# Substitutions in a nanobody against an Actinomycetes ester cyclase

Target, an ester cyclase from Actinomycetes (possibly one domain of it): MNLLEQKYERWNSRDFEGAAACYTEDGTHHDQTLGLTWTPKEFAEFTKLMFDVIPELRFEIVHSFQTDSYVAGELVMYGRFENDIGDVKATGKPLKVHVATFGEIRDGKIHRMTDYYNKLELTGEA

Starting nanobody, numbered sequentially along its chain: QVQLVESGGGLVQAEGSLRLSCLVSGDISEYAMMGWYRQAPGKQREFVARIDGFGVKKYADSVRGRFTISKDNSKKTLYLQMGSLQPEDTAVYYCRLSDDEFYWGQGTQVTVSS

All structures and binding outcomes here were predicted by computation, and none was measured.

## CDR3 and the target strand at Gly35 and Thr37

Step 1 introduced K57L and D100R into the binder, and predicted association was favored over the starting design. In CDR3, Arg100 kept the backbone hydrogen bond that Asp100 had made to target Thr37. It also lay against target Gly35 and bonded to it backbone to backbone, while binder Ser29 gained a bond to the same glycine. Position 57 in CDR2 made no steady contact either way, so a firmer hold on the strand was the likelier explanation. This variant became the parent, the best design so far and the basis for further substitutions.

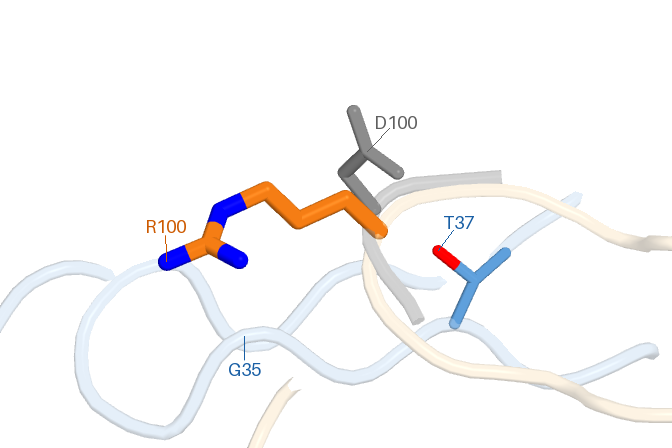
D100R beside target Gly35 and Thr37, with the old side chain gray, the new one orange and target residues blue. Throughout, dashed lines are the polar contacts of just the one model drawn; the text counts only contacts that most of the models share.

Step 2 combined Y31F, K58S and D99S, and predicted binding was judged worse than the parent's. In CDR1, Phe31 still touched target Leu34, Leu36 and Lys119, but without the tyrosine hydroxyl it lost the hydrogen bond to Lys119. Ser58 gave up a salt bridge to target Glu45. Ser99 added a bond to the target's Gly35 backbone, but binder Ser29 and Ser98 lost their bonds to the strand. The polar losses may have outweighed the gain.

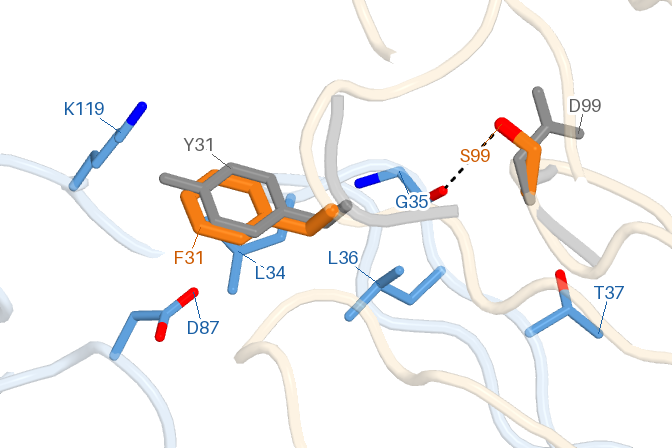
Y31F and D99S with target Leu34 to Thr37 and Lys119.

In step 3, with Y31L, R100L and F102T, predicted recognition was far poorer than in the parent. The complex could not be modelled with confidence, so the new contacts were unknown. The replaced side chains included the ring of Tyr31 beside target Leu34 and that of Phe102, which had covered target Thr28, Thr37, Trp38 and Thr39.

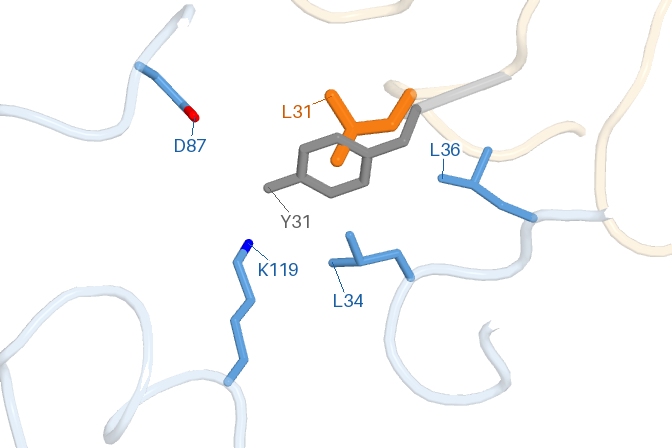
Y31L laid onto the parent's pose, near target Leu34, Leu36, Asp87 and Lys119.

## CDR2 and the target helix at Phe46 and Leu49

For the binder carrying D52Y, S98N and D99G in step 4, predicted association was favored over the parent. Asp52 in CDR2 had made no steady contact, whereas Tyr52 rested against target Phe46 and Leu49, a nonpolar surface suited to an aromatic ring. In CDR3, Asn98 kept serine's bond to the target's Thr37 backbone and also hydrogen-bonded to target Glu42. Gly99 preserved the backbone bonds to target Thr37, which need no side chain. All three substitutions were carried forward, their individual shares unresolved.

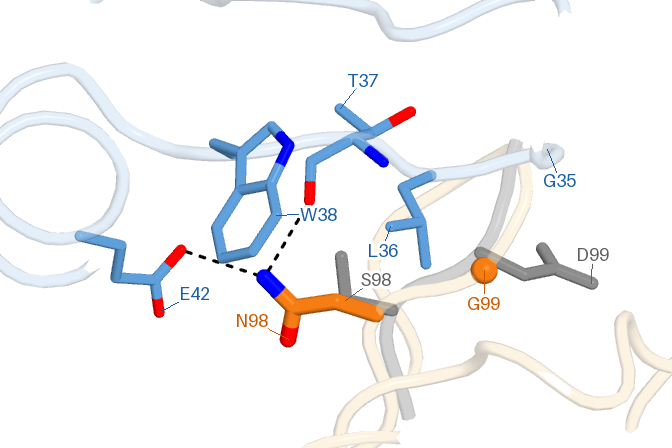
D99G and S98N with target Gly35 to Trp38 and Glu42.

The step 5 variant carried V56L, K58S and F102L, and its predicted binding was judged better. The longer Leu56 retained valine's contacts with target Leu49 and Ile85 and extended to Gly86. Binder Tyr37 gained a hydrogen bond to target Glu42, and Ser29 recovered its bond to target Gly35, lost in step 4. Yet Ser58 again gave up the salt bridge to target Glu45, and Leu102 kept only Thr37 of the target residues that phenylalanine had covered. Those contacts were apparently dispensable in this setting, and the variant became the parent.

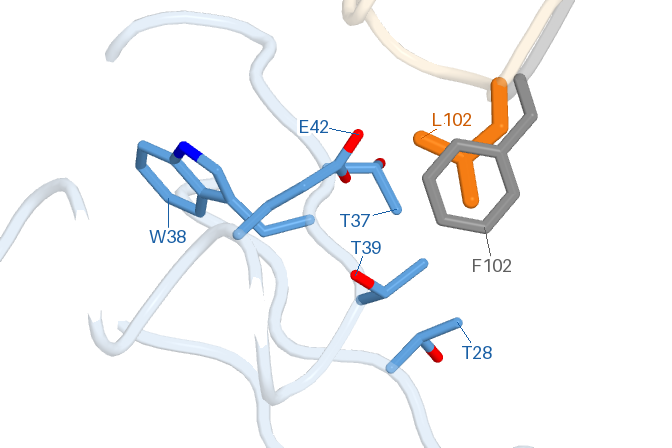
F102L near target Thr28, Thr37, Trp38 and Thr39.

## Backbone bonds and the acidic side of the helix

Step 6 paired Y31Q with G99P, and predicted recognition was far poorer than in the parent. No reliable binding geometry emerged. Proline lacks an amide hydrogen and restricts the backbone, so it could have disrupted the bonds between binder Gly99 and target Thr37. Glutamine also removed the ring beside target Leu34 and Lys119, and the two effects could not be separated.

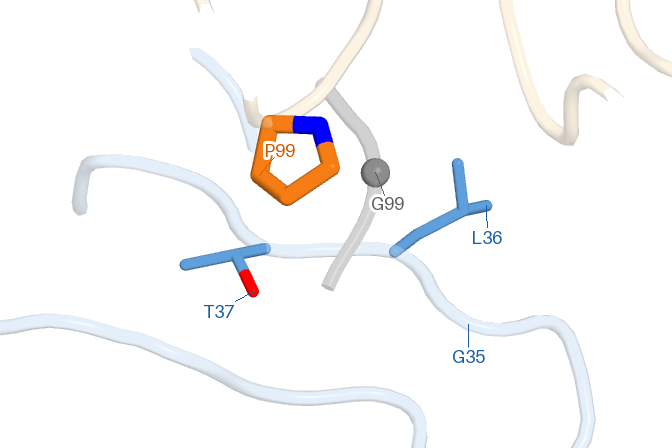
G99P beside target Gly35, Leu36 and Thr37.

With S29F, L56G and G99S in step 7, predicted association was disfavored relative to the parent. Phe29 had no hydroxyl to bond with target Gly35 and found no lasting contact of its own. Gly56 lost target Leu49 and only grazed Ile85 and Gly86. Ser99 stayed paired with the target's Thr37 backbone but bonded less fully to that residue. Each change thinned the interface, so any could have contributed.

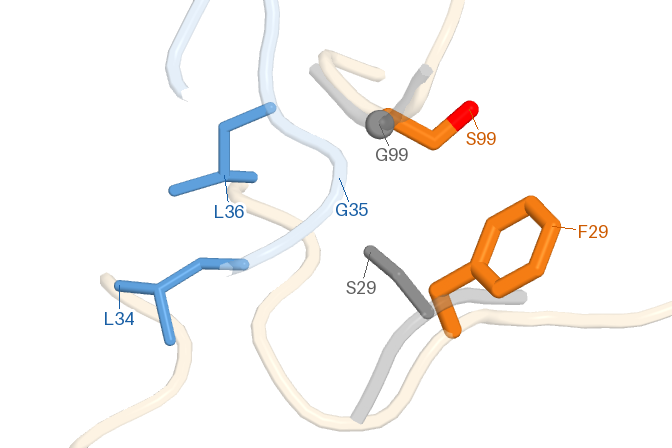
G99S and S29F with target Leu34, Gly35 and Leu36.

Step 8 tested S29K and R50E, and predicted binding was judged far worse, with no dependable model of the complex. Arg50 in CDR2 had formed a salt bridge with target Glu45, and a glutamate there would be expected to turn attraction into repulsion. Lys29 also removed the hydroxyl beside target Gly35, so the charge reversal was a plausible cause but not an isolated one.

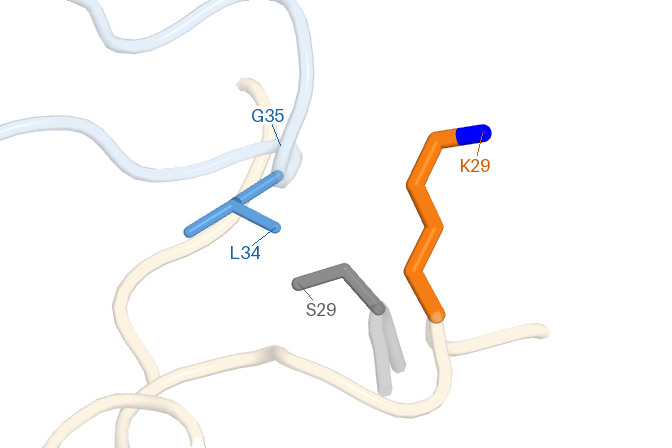
S29K beside target Leu34 and Gly35.

## Where CDR2 and CDR3 meet the helix and strand

In the step 9 variant, with Y52N, N98S and R100E, predicted recognition was far poorer than in the parent. Asn52 only brushed target Phe46, Leu49 and Met50, and Ser98 lost the hydrogen bonds to target Thr37 and Glu42. Binder Phe54 lost its backbone bond to target Asp87, and binder Glu30 came close to that like-charged residue. Glu100 kept arginine's contacts with target Gly35 and Thr37, which pointed toward positions 52 and 98, though a cost from the added negative charge remained possible.

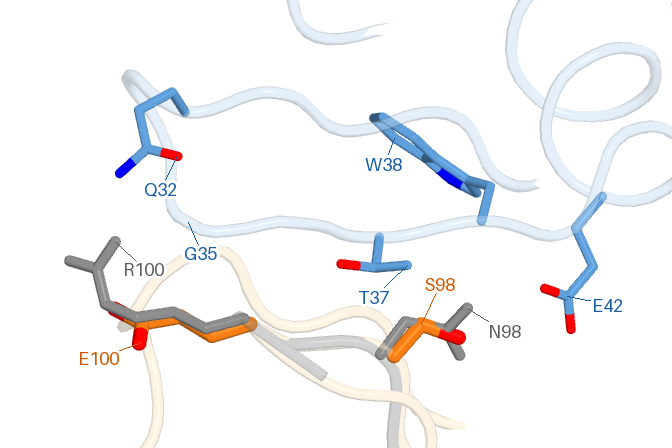
R100E and N98S with target Gly35, Thr37, Trp38 and Glu42.

For Y31S, G55L and L102V in step 10, predicted association was strongly disfavored relative to the parent, and the binder could not be placed with confidence. Serine and valine shortened the side chains that had met target Leu34, Lys119 and Thr37. Binder Gly55 had only skimmed target Gly86 and Asp87, and leucine may have crowded that loop or strained CDR2.

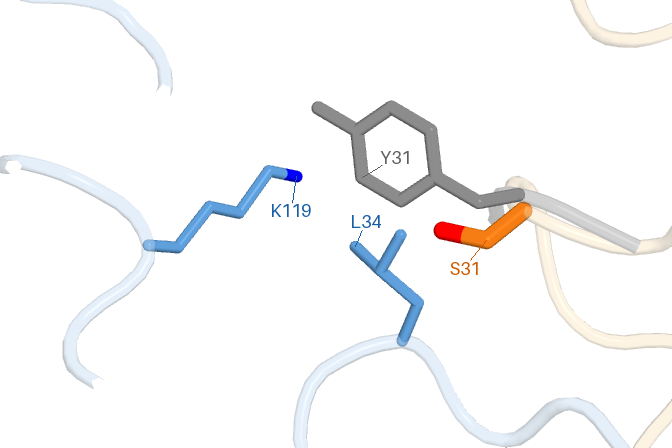
Y31S near target Leu34 and Lys119.

Step 11 brought Y52G, E101P and L102T, and predicted binding was judged far worse than the parent's. None of the new residues made a steady contact. Glycine left target Phe46 and Leu49 without the tyrosine ring, and Thr102 lost leucine's contact with target Thr37, which Glu101 had only grazed. As in step 9, binder Phe54 and Leu56 lost contacts with target Asp87 and Gly86, suggesting that Tyr52 helped seat the rest of CDR2.

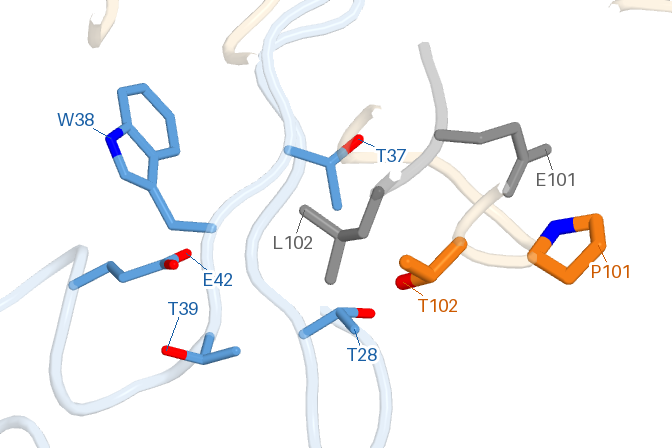
L102T and E101P near target Thr28, Thr37, Trp38 and Thr39.

Step 12 restored two starting residues through Y52D and N98S, and predicted recognition was far poorer than in the parent. The charged Asp52 made only slight contact with target Leu49, and Ser98 no longer bonded to target Thr37 or Glu42. Because binder Gly99 stayed in place, this partial reversal of step 4 showed that Tyr52 and Asn98 mattered as a pair in the predictions, without revealing which mattered more.

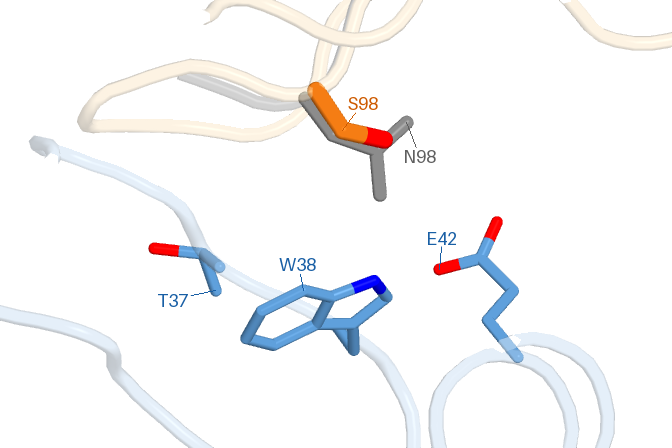
N98S beside target Thr37, Trp38 and Glu42.

## The CDR1 and CDR2 side chains

In step 13, the binder carried Y31A and F54L, and predicted association was disfavored relative to the parent. Ala31 touched target Leu34 and Leu36 but fell short of Lys119. Leu54 kept the backbone bond to target Asp87 but lost phenylalanine's contacts with target Phe46, Met50 and Ile85, so being hydrophobic was apparently not enough to fill that site. The complex held together with alanine at position 31, suggesting that losing Tyr31 alone did not explain the uncertain models of steps 3, 6 and 10.

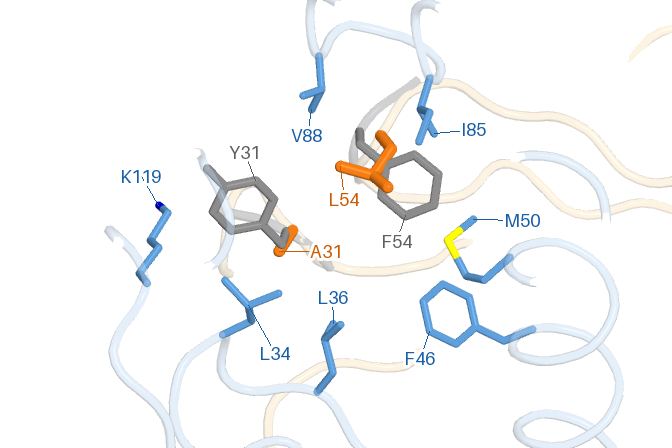
F54L and Y31A with target Leu34, Leu36, Phe46, Met50, Ile85 and Lys119.

The step 14 variant combined S29K, Y52N and R100Q, and its predicted binding was judged worse. Lys29 touched target Gly35 without serine's hydrogen bond. Asn52 reached target Phe46 but not Leu49, and CDR2 again lost contacts with target Gly86 and Asp87. Gln100 kept the backbone bonds to the strand but no longer lay against target Gly35. The milder decline here, with Lys29 present, supported the suspicion that R50E had contributed to step 8.

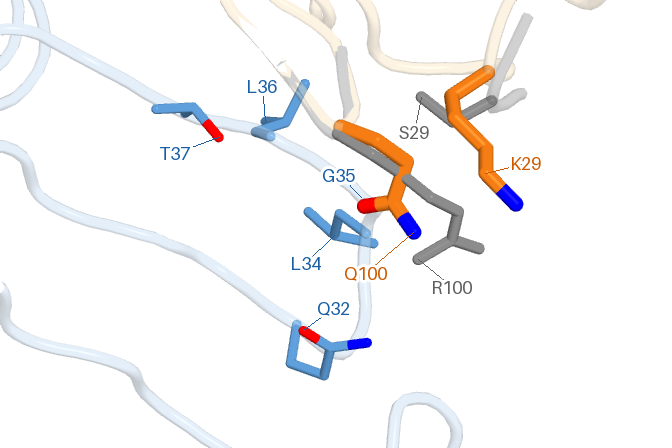
R100Q and S29K with target Gln32 and Leu34 to Thr37.

With R50Y, L56A and L102T in step 15, predicted recognition was far poorer than in the parent. Tyr50 leaned against target Glu42 but could not replace the salt bridge to Glu45, and binder Asn98 lost its bond to Glu42. Ala56 reached only target Ile85, while Thr102 scarcely met target Thr37. Lost charge pairing and reduced nonpolar contact probably added up.

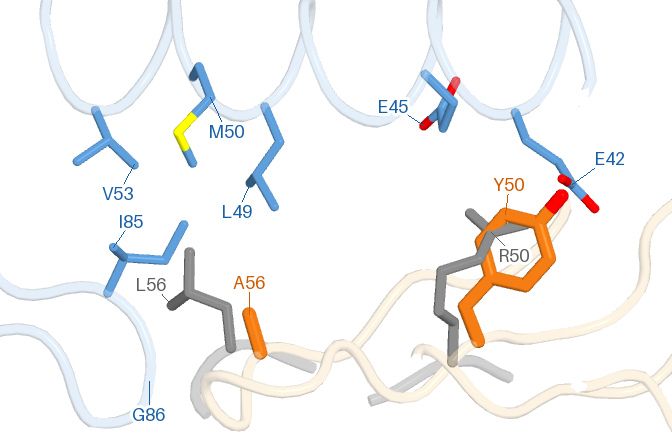
L56A and R50Y with target Glu42, Glu45, Leu49, Ile85 and Gly86.

For the binder carrying S29L, Y31F and R50K in step 16, predicted association was disfavored relative to the parent. Lys50 preserved the salt bridge to target Glu45, and the visible losses lay in CDR1. Leu29 touched target Gly35 without bonding to it, and Phe31 kept target Leu34 but lost Lys119. Both lacked the hydroxyls of the residues they replaced, which may explain the decline, though lysine was not shown to equal arginine.

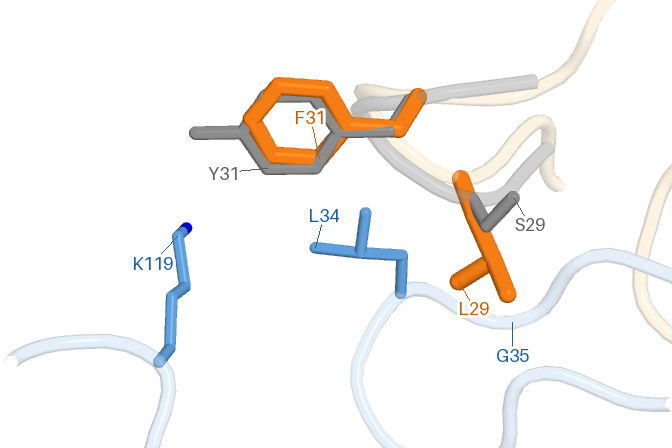
Y31F and S29L beside target Leu34, Gly35 and Lys119.

## The interface as a whole

The best design was the one from step 5, carrying D52Y, V56L, K57L, K58S, S98N, D99G, D100R and F102L. It was predicted to bind far better than the starting nanobody, with a confidently modelled interface.

Its sequence: QVQLVESGGGLVQAEGSLRLSCLVSGDISEYAMMGWYRQAPGKQREFVARIYGFGLLSYADSVRGRFTISKDNSKKTLYLQMGSLQPEDTAVYYCRLNGRELYWGQGTQVTVSS

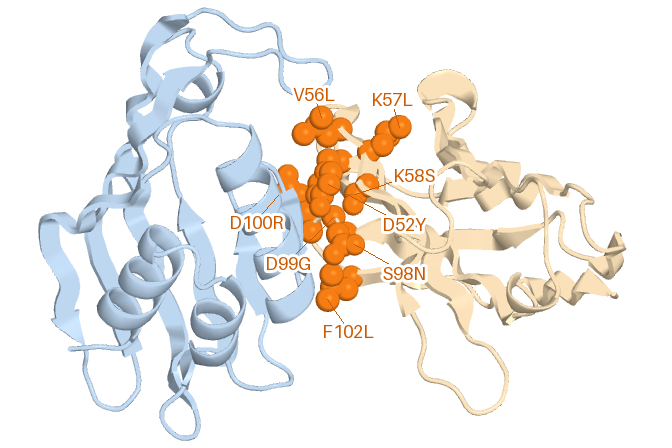
The whole final complex, with the target pale blue, the binder pale orange and side chains that differ from the start as orange spheres.

Since substitutions always came in groups, preferences at single positions remained inferences. Along the target strand at Gly35 and Thr37, the predictions favored backbone hydrogen bonding from binder Gly99 and Arg100, flanked by a small hydroxyl at 29, tyrosine at 31 and leucine at 102. Over target Phe46, Leu49, Met50 and Ile85, they favored aromatic rings at binder positions 52 and 54 and leucine at 56. Target Glu42 and Glu45 were best met by positive charges and hydrogen-bond donors, supplied by binder Arg50, Arg96, Asn98 and Tyr37, while the salt bridge from position 58 could be spared.

The predictions argued against variants that shrank the nonpolar CDR2 side chains or made them polar, removed the positive charge at 50, or replaced Ser29 or Tyr31. They also disfavored those with serine restored at 98, threonine or valine at 102, or proline in the stretch of CDR3 that runs along the target strand.